# Shaping a minibinder around a helical site

An isoleucine on one of the target's helices sits where the first and third helices of a 93-residue minibinder both reach its surface. The target is a bacterial protein containing a histidine kinase/HSP90-like ATPase domain. Every structure and every effect on binding described here is computed, not measured.

Target sequence: MYQLLPALRGESGLDRVVESTVAEFQRTSEIPVRLTIGGSAASVPITVTIGLHNILQRRLSDILNSSTATEVEVDLTIEAGNISLSVSDDGVEDPVNGQMDTERQLAGELGAHIEIVGSHGSGTRMVVGLPIETNGGNLDQTGDN

Starting binder: SALAERIDRYLRILLFLLATPVASFEDYVDLYREIQDDYRAADDDDDADADDIAEIREILRALRFMLRDMVREDPNSPDYRRRRRRTRAIFSA

Backbone model:
């Protein structure tokens, strides 16, 4: 099955990977997911793609295994110098139970900031933010047109 | 240069696996083993590019967490104990 190779040649993988991860979750969980992707994944390093995939996969698995969620929202926003991944669900799980320690560990190892916000019985929102522009900019001081 | 070309090939294979729902735990294990062998050879080579070594190390790190998480995702799987044992052996090798 090499149908994906032509698509990989000219396109970044992060948006493709997130789309595939969400599609598989919807098929297996029967929980609808609203997915929004903004920006271009062309410059995203593959190690960032792997890390964000791992965090997303873990969060979706937690939602399936321990939540009464009926809908999930996933938002991926890619800007110059920053990537934001957000996962929200409407389940009744209580985030103070410490169920997301693995997501925090994965985010820390990626160098990402993670924020988890929930209210009693109103769902959970996980936001992962990652700077992707850390290679000193000394050589990029070019004149404008 | 030779290591950078192999890293590029590994990244293409990895991206293909990540985007493919039929990719199996064994596919990721096989990729990890191949990358790990290259890392060990490059780490012992004084001529290897330090940036390439750092990149391959980060890929291995991310794969290790992914494989560990795949095992934990289904502890009721009939393969759970086999996969847990296999990942432990591979990570310690």
């Amino acid at each position: 099955m090499y149908q994906l190779l032509p698509a990989l040649r000219g396109e970044s993988g992060l948006d493709r990977v997130v789309e595939s991860t969400v599609a598989e979750f919807q098929r297996t969980s029967e929980i609808p997911v609203r997915l929004t992707i903004g920006g271009s994944a062309a410059s995203v390093p593959i190690t960032v793609t792997i890390g964000l995939h791992n965090i997303l996969q873990r969060r979706l698995s937690d939602i399936l295994n321990s939540s009464t969620a009926t809908e999930v929202e996933v938002d991926l926003t890619i800007e110059a110098g920053n990537i934001s991944l957000s996962v929200s669900d409407d389940g009744v799980e209580d985030p103070v139970n410490g169920q997301m320690d693995t997501e925090r560990q994965l985010a820390g190892e990626l160098g990402a900031h993670i924020e988890i916000v929930g209210s009693h019985g109103s769902g959970t929102r996980m936001v992962v933010g990652l700077p992707i522009e850390t290679n000193g900019g000394n050589l990029d001081q070019t004149g404008d047109n | 240069s030779a290591l950078a070309e192999r890293i590029d090939r590994y990244l293409r294979i990895l991206l293909f696996l990540l985007a493919t729902p039929v990719a199996s735990f064994e596919d990721y294990v096989d990729l990890y083993r191949e990358i790990q062998d290259d890392y060990r050879a490059a780490d012992d080579d004084d001529d290897a590019d330090a940036d390439d070594i750092a990149e391959i190390r980060e890929i291995l790190r991310a794969l290790r967490f992914m494989l560990r998480d795949m095992v934990r995702e289904d502890p009721n799987s009939p393969d759970y104990r086999r996969r847990r044992r296999r990942t432990r052996a591979i990570f310690s090798a």

That isoleucine is target Ile50. Around it, the binder's helix 1 covers target Ile46, Val17 and His53, while helix 3 reaches target Asn54, Leu106 and Glu109. Each step mutates the binder and is compared with the baseline, the best design so far.

## The leucines of helix 1

Step 1 is L18K, replacing a leucine that rests against target Val17 and His53. What L18K does, in the prediction, is reduce binding, so the baseline stands. The variant has no reliable placement on the target. A charged amine probably suits this partly nonpolar spot poorly, since burying it means stripping away water.

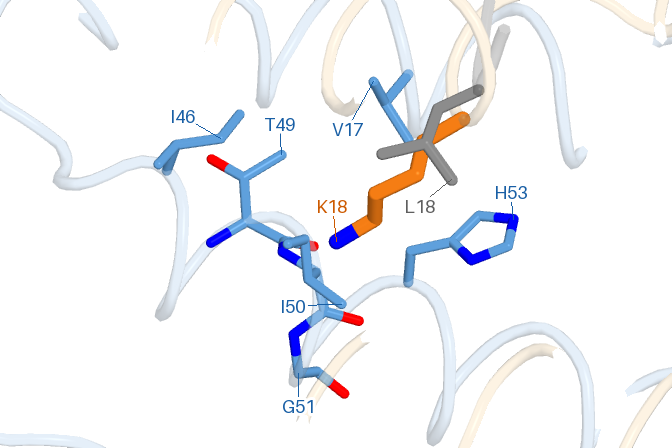
L18K overlaid on the baseline pose near target Val17 and His53, with the old side chain gray, the new one orange and target residues blue. In every panel, a dashed line is a polar contact in that particular model; the text follows the consensus of the predictions, so the two can differ.

Step 2 combines L18K with L15A, shortening a leucine that touches target Leu8, Gly13 and Ile46. The computed verdict is reduced binding, and neither mutation is kept. The binder again finds no dependable pose. Because L18K does this alone, the alanine's contribution is unknown.

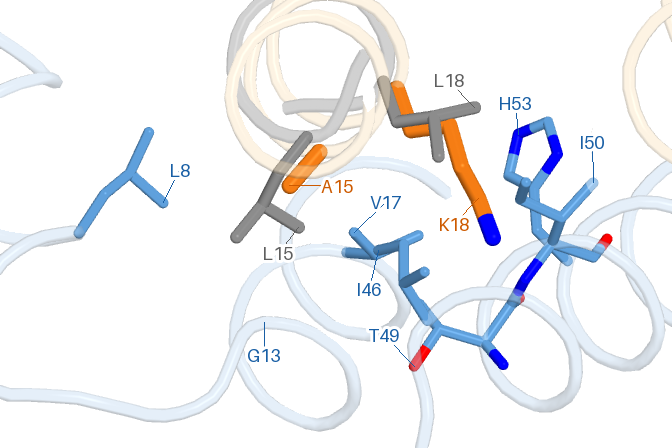
L15A and L18K overlaid on the baseline pose among target Leu8, Val17, Ile46 and His53.

## The face of helix 3

Step 3 is A62S, at an alanine lying against target Ile50. It is a predicted gain for binding and becomes the baseline. Ser62 hydrogen-bonds to target Asn54 and the pose shifts, bringing binder Phe65 against Asn54 and binder Ala19 against target Arg16. Serine likely works by supplying a polar partner with little added bulk.

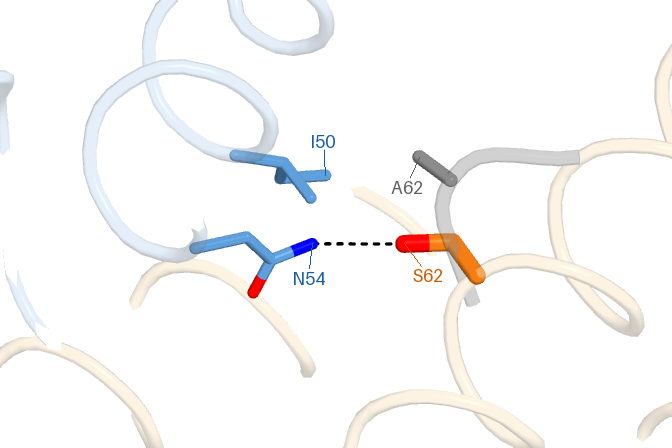
A62S beside target Ile50 and Asn54.

Step 4 pairs R61P with F65K. Binder Arg61 forms a salt bridge with target Glu109, and Phe65 lies across target Asn54, Thr102 and Leu106. Introduce both and the expected result is a steep decline in binding, so they are dropped. No trustworthy pose emerges. Proline could disrupt the helix, and lysine puts charge where a nonpolar ring sat; either may be responsible.

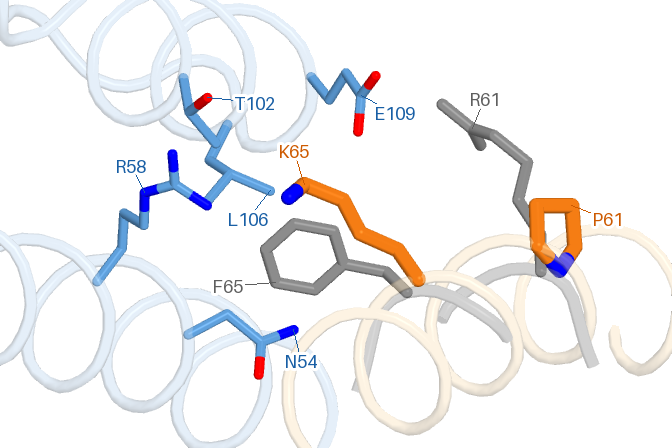
R61P and F65K overlaid on the baseline pose near target Asn54, Leu106 and Glu109.

## The rim of the interface

Step 5 makes F16A and P21L. Binder Phe16 contacts target Leu5 and Leu8, while Pro21, in the loop after helix 1, only grazes target Ser20 and Glu24. What the pair does is boost predicted binding, and both are carried forward. Ala16 sits against target Ala7 and Leu8, and Leu21 settles onto Ser20. The ring is evidently dispensable in this combination, and leucine may give the loop a better grip, but their effects cannot be separated.

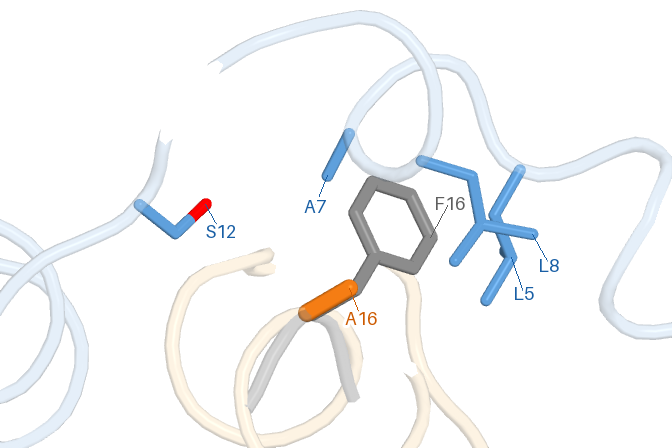
F16A near target Leu5, Ala7 and Leu8.

Step 6 brings E34V and E73R. Glu34, on binder helix 2, hydrogen-bonds to target Tyr2; Glu73, in the loop after helix 3, has no lasting contact. The modelled verdict is improved binding, and both join the baseline. Val34 makes no stable contact, while Arg73 lies against target Gln57. Arginine's reach and charge may suit a polar rim that includes target Glu24, though the valine could also contribute.

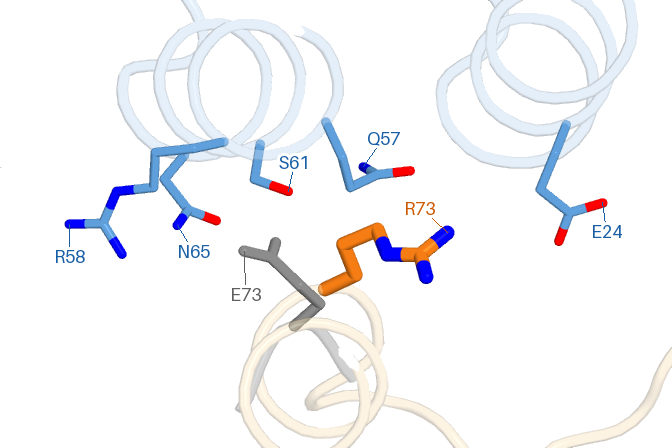
E73R near target Glu24, Gln57 and Ser61.

## Helix 3 beside Glu109

Step 7 is E58F. The binder's Glu58 sits close to target Glu109, which carries the same negative charge. E58F is a computed gain for binding and is retained. Phe58 rests on target Thr47 and Ile50, so one mutation plausibly both relieves repulsion and covers nonpolar surface.

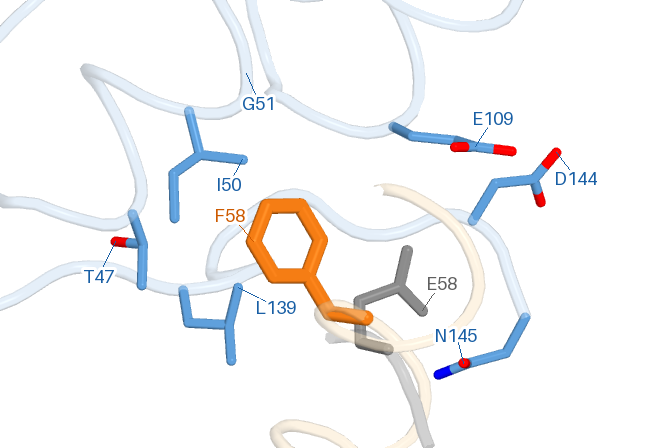
E58F among target Thr47, Ile50, Gly51 and Glu109.

Step 8 makes V22I and R61F. Binder Val22 has no persistent contact, and Arg61 now only brushes target Glu109. Introduce the pair and you get essentially no shift in predicted binding, leaving the baseline in place. Ile22 stays unengaged, while Phe61 lies against target Leu106 and Glu109. An added contact need not add up to a better interface.

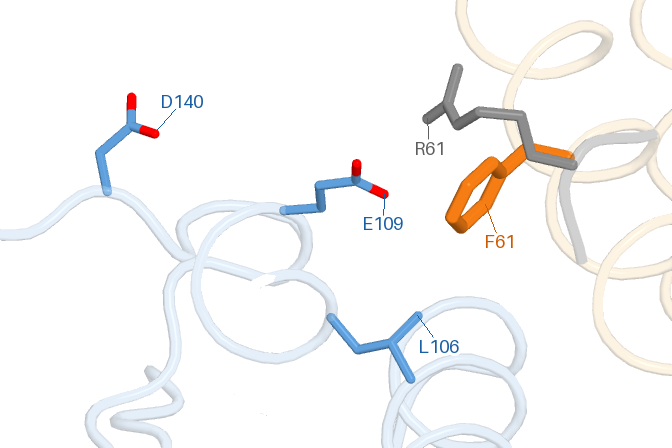
R61F beside target Leu106 and Glu109.

## Helix 1 and the loop that follows

Step 9 is T20S with V22T. Binder Thr20 skims target Leu4 and Ser20, and Val22 remains out of steady contact. What these mutations do is leave modelled binding about where it was, so neither is adopted. The new serine just reaches target Ser20, and Thr22 finds no partner. Both positions seem peripheral.

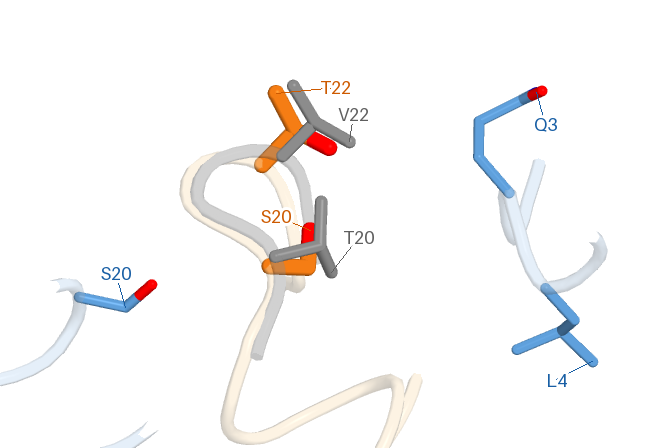
T20S and V22T near target Gln3, Leu4 and Ser20.

Step 10 is A16L, at an alanine that by now has no consistent target contact. The predicted verdict is virtually unchanged binding, and alanine stays. Leu16 reaches target Leu8, but that contact apparently contributes little.

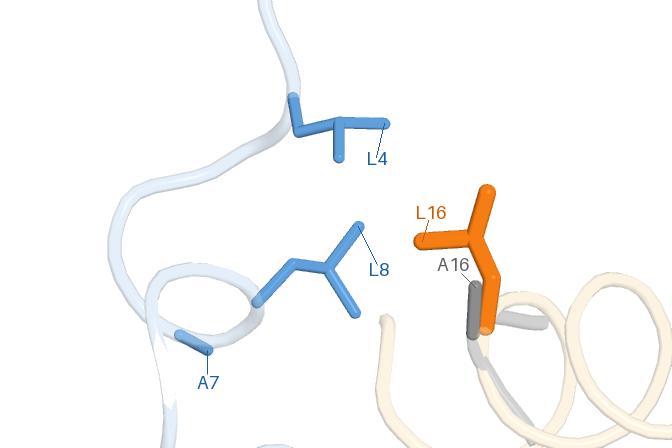
A16L near target Leu4, Ala7 and Leu8.

Step 11 couples L15F with F65T. Binder Leu15 touches target Ile46, and Phe65 covers target Asn54, Arg58 and Leu106. The pair is a large predicted loss for binding and is discarded. Phe15 spreads over target Ser12, Gly13, Val17 and Thr49, while Thr65 loses steady contact. Binder Asp69 trades hydrogen bonds with target Gln57 and Ser61 for a salt bridge with Arg58. Threonine may be too short to reach Leu106, or the ring at 15 too bulky.

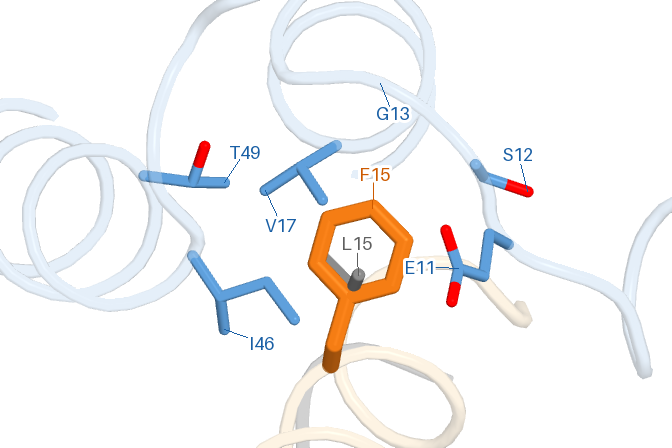
L15F among target Ser12, Gly13, Val17, Ile46 and Thr49.

Step 12 is A19P. Binder Ala19 touches target Arg16, and its backbone hydrogen-bonds to target Ser20. Introduce proline and computed binding falls sharply, so alanine remains. Pro19 still touches Ser20, but the hydrogen bond disappears and binder Leu21 loses its hold on target Ser20 and Ala23. Proline's ring restricts the backbone and probably distorts this end of the helix.

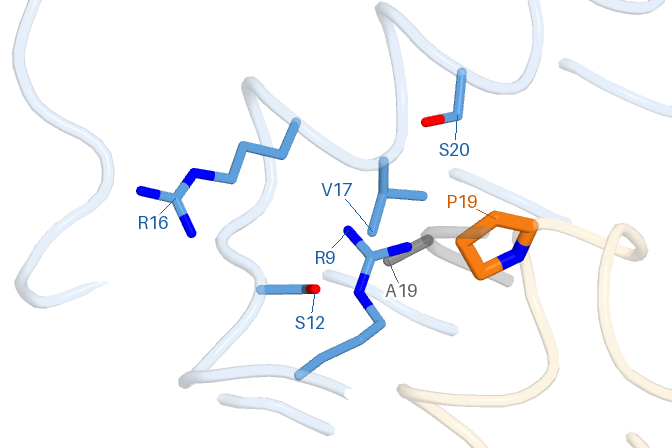
A19P near target Arg16, Val17 and Ser20.

## Contacts around Glu24 and His53

Step 13 makes R61W and R73E. Binder Arg61 lightly touches target Glu109, while Arg73 grazes target Glu24, Gln57, Ser61 and Leu64. What the pair does is greatly reduce expected binding, and it is set aside. Trp61 meets target Leu106, and Glu73 only brushes Leu64. Since a ring at 61 is tolerated in step 8, suspicion falls on the negative charge returning near Glu24, although tryptophan's greater size may also matter.

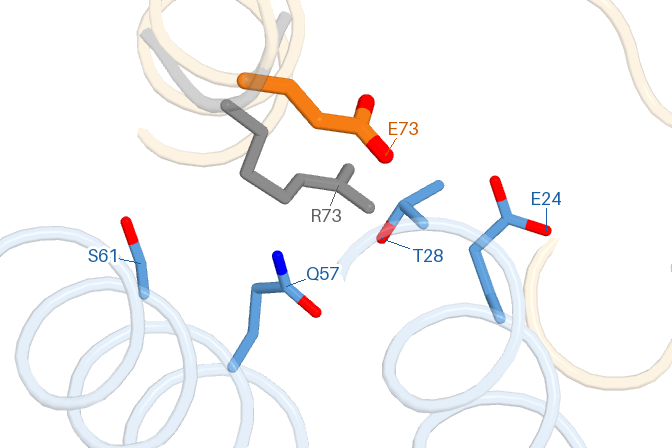
R73E near target Glu24, Gln57 and Ser61.

Step 14 is L18P, again at the leucine on target Val17 and His53. The computed verdict is severely reduced binding, and the baseline holds. No reliable pose is found. Proline likely both shrinks the nonpolar contact and disturbs the helix; with L18K, it suggests that this leucine is an anchor.

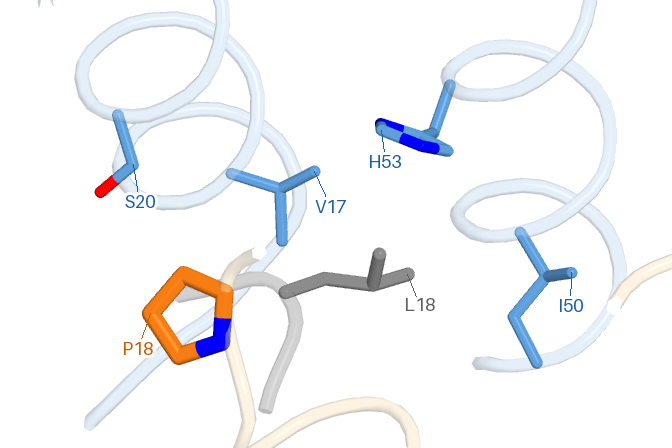
L18P overlaid on the baseline pose near target Val17, Ile50 and His53.

Step 15 combines M66K and R85D. Binder Met66 lies against target His53, while Arg85, on helix 4, has no stable contact. The pair is a modelled gain for binding and forms the new baseline. Lys66 makes a salt bridge with target Glu24, binder Arg73 gains contact with target Phe25, and Asp85 stays unengaged. The bridge is the likeliest explanation, though it is not tested alone. Unlike the lysine at 18, this one visibly finds an acidic partner.

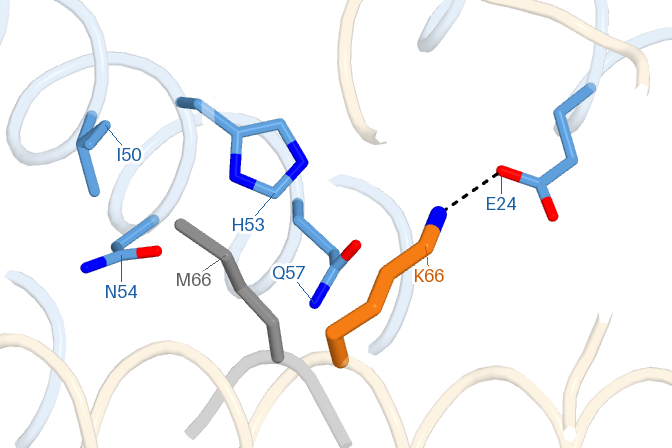
M66K among target Glu24, His53, Asn54 and Gln57.

## Packing from Ile46 to Leu106

Step 16 is L15M, where the leucine now contacts target Ile46 and Thr49. Introduce methionine and there is little shift in predicted binding, so leucine is kept. Met15 touches the same residues, suggesting that a flexible nonpolar chain of similar size serves equally well.

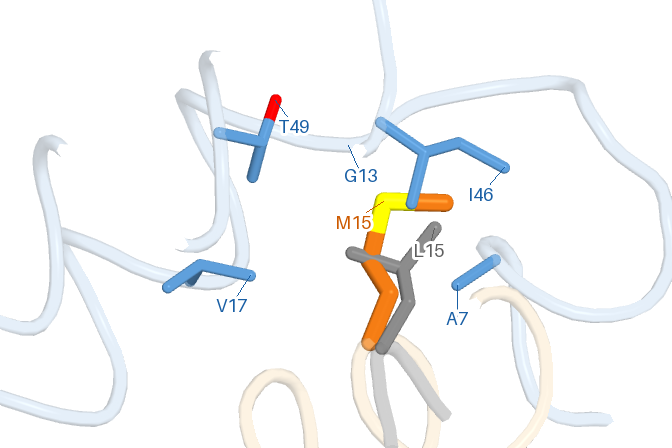
L15M beside target Val17, Ile46 and Thr49.

Step 17 makes L14I and R61H. Binder Leu14 rests on target Ile50, and Arg61 is again salt-bridged to target Glu109. What the pair does is lower computed binding, and it is not adopted. Ile14 still touches Ile50 and His61 hydrogen-bonds to Glu109, but binder Phe58 leaves Ile50 and Ser62 loses its bond to target Asn54. Despite new polar contacts from binder Lys66 and Arg73, isoleucine's branching or the weaker charge pairing may unsettle the central fit.

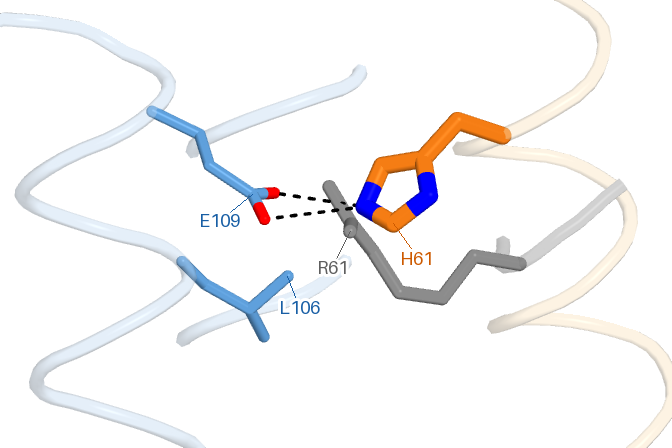
R61H beside target Leu106 and Glu109.

Step 18 pairs F65M with R72P. Binder Phe65 contacts target Asn54 and Leu106, with a backbone hydrogen bond to target Gln57; Arg72, in the loop, has no steady partner. The predicted verdict is improved binding, and both are kept. Met65 preserves those contacts, and Pro72 stays unengaged. Binder Arg73 leaves target Phe25, rests on Leu64 and hydrogen-bonds to Asn65. Methionine may fit more easily, or proline may stiffen the loop and position the arginine.

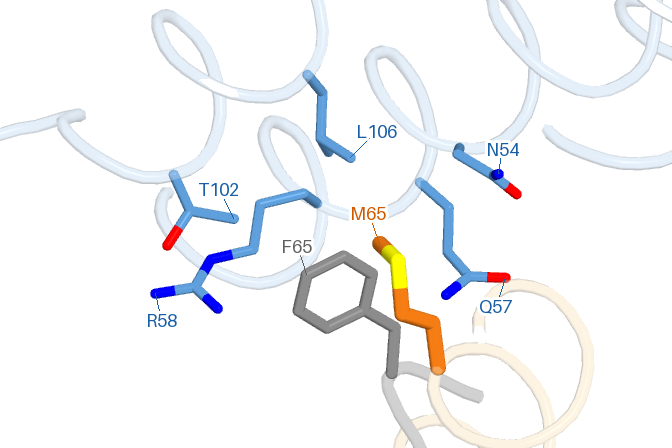
F65M among target Asn54, Gln57 and Leu106.

## The assembled interface

The best design carries F16A, P21L, E34V, E58F, A62S, F65M, M66K, R72P, E73R and R85D. Its predicted binding is far better than that of the starting binder, and its interface is modelled with confidence.

Final binder: SALAERIDRYLRILLALLATLVASFEDYVDLYRVIQDDYRAADDDDDADADDIAEIRFILRSLRMKLRDMVPRDPNSPDYRRRRDRTRAIFSA

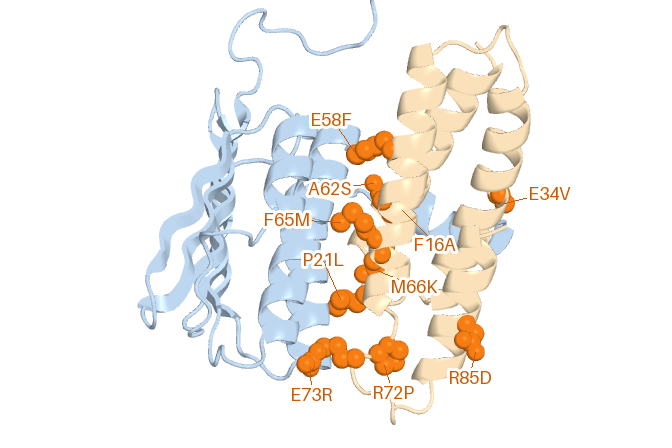
The whole final complex, with the target pale blue, the binder pale orange and side chains that differ from the start as orange spheres.

The predictions favor nonpolar cover for target Ile46, Ile50 and Val17, supplied by binder Leu11, Leu14, Leu15, Leu18 and Phe58. Leucine at 18 looks especially important, while 15 also accepts methionine. Position 65 appears to want a sizeable nonpolar chain that reaches target Leu106. Binder positions 16, 20 and 22 seem tolerant of the modest changes tried.

Around that core, the predictions favor a small hydrogen-bonding side chain at 62 for target Asn54, and alanine at 19 with its backbone bonded to target Ser20. From paired mutations, and so less certainly, they favor leucine at 21, lysine at 66 for target Glu24 and arginine at 73 along the polar rim. Arg61 pairs with target Glu109, though phenylalanine appears acceptable there.

They disfavor lysine at 18, proline at 18 or 19, and an acidic residue at 58 facing target Glu109. More tentatively, they argue against proline at 61, lysine or threonine at 65, and glutamate at 73.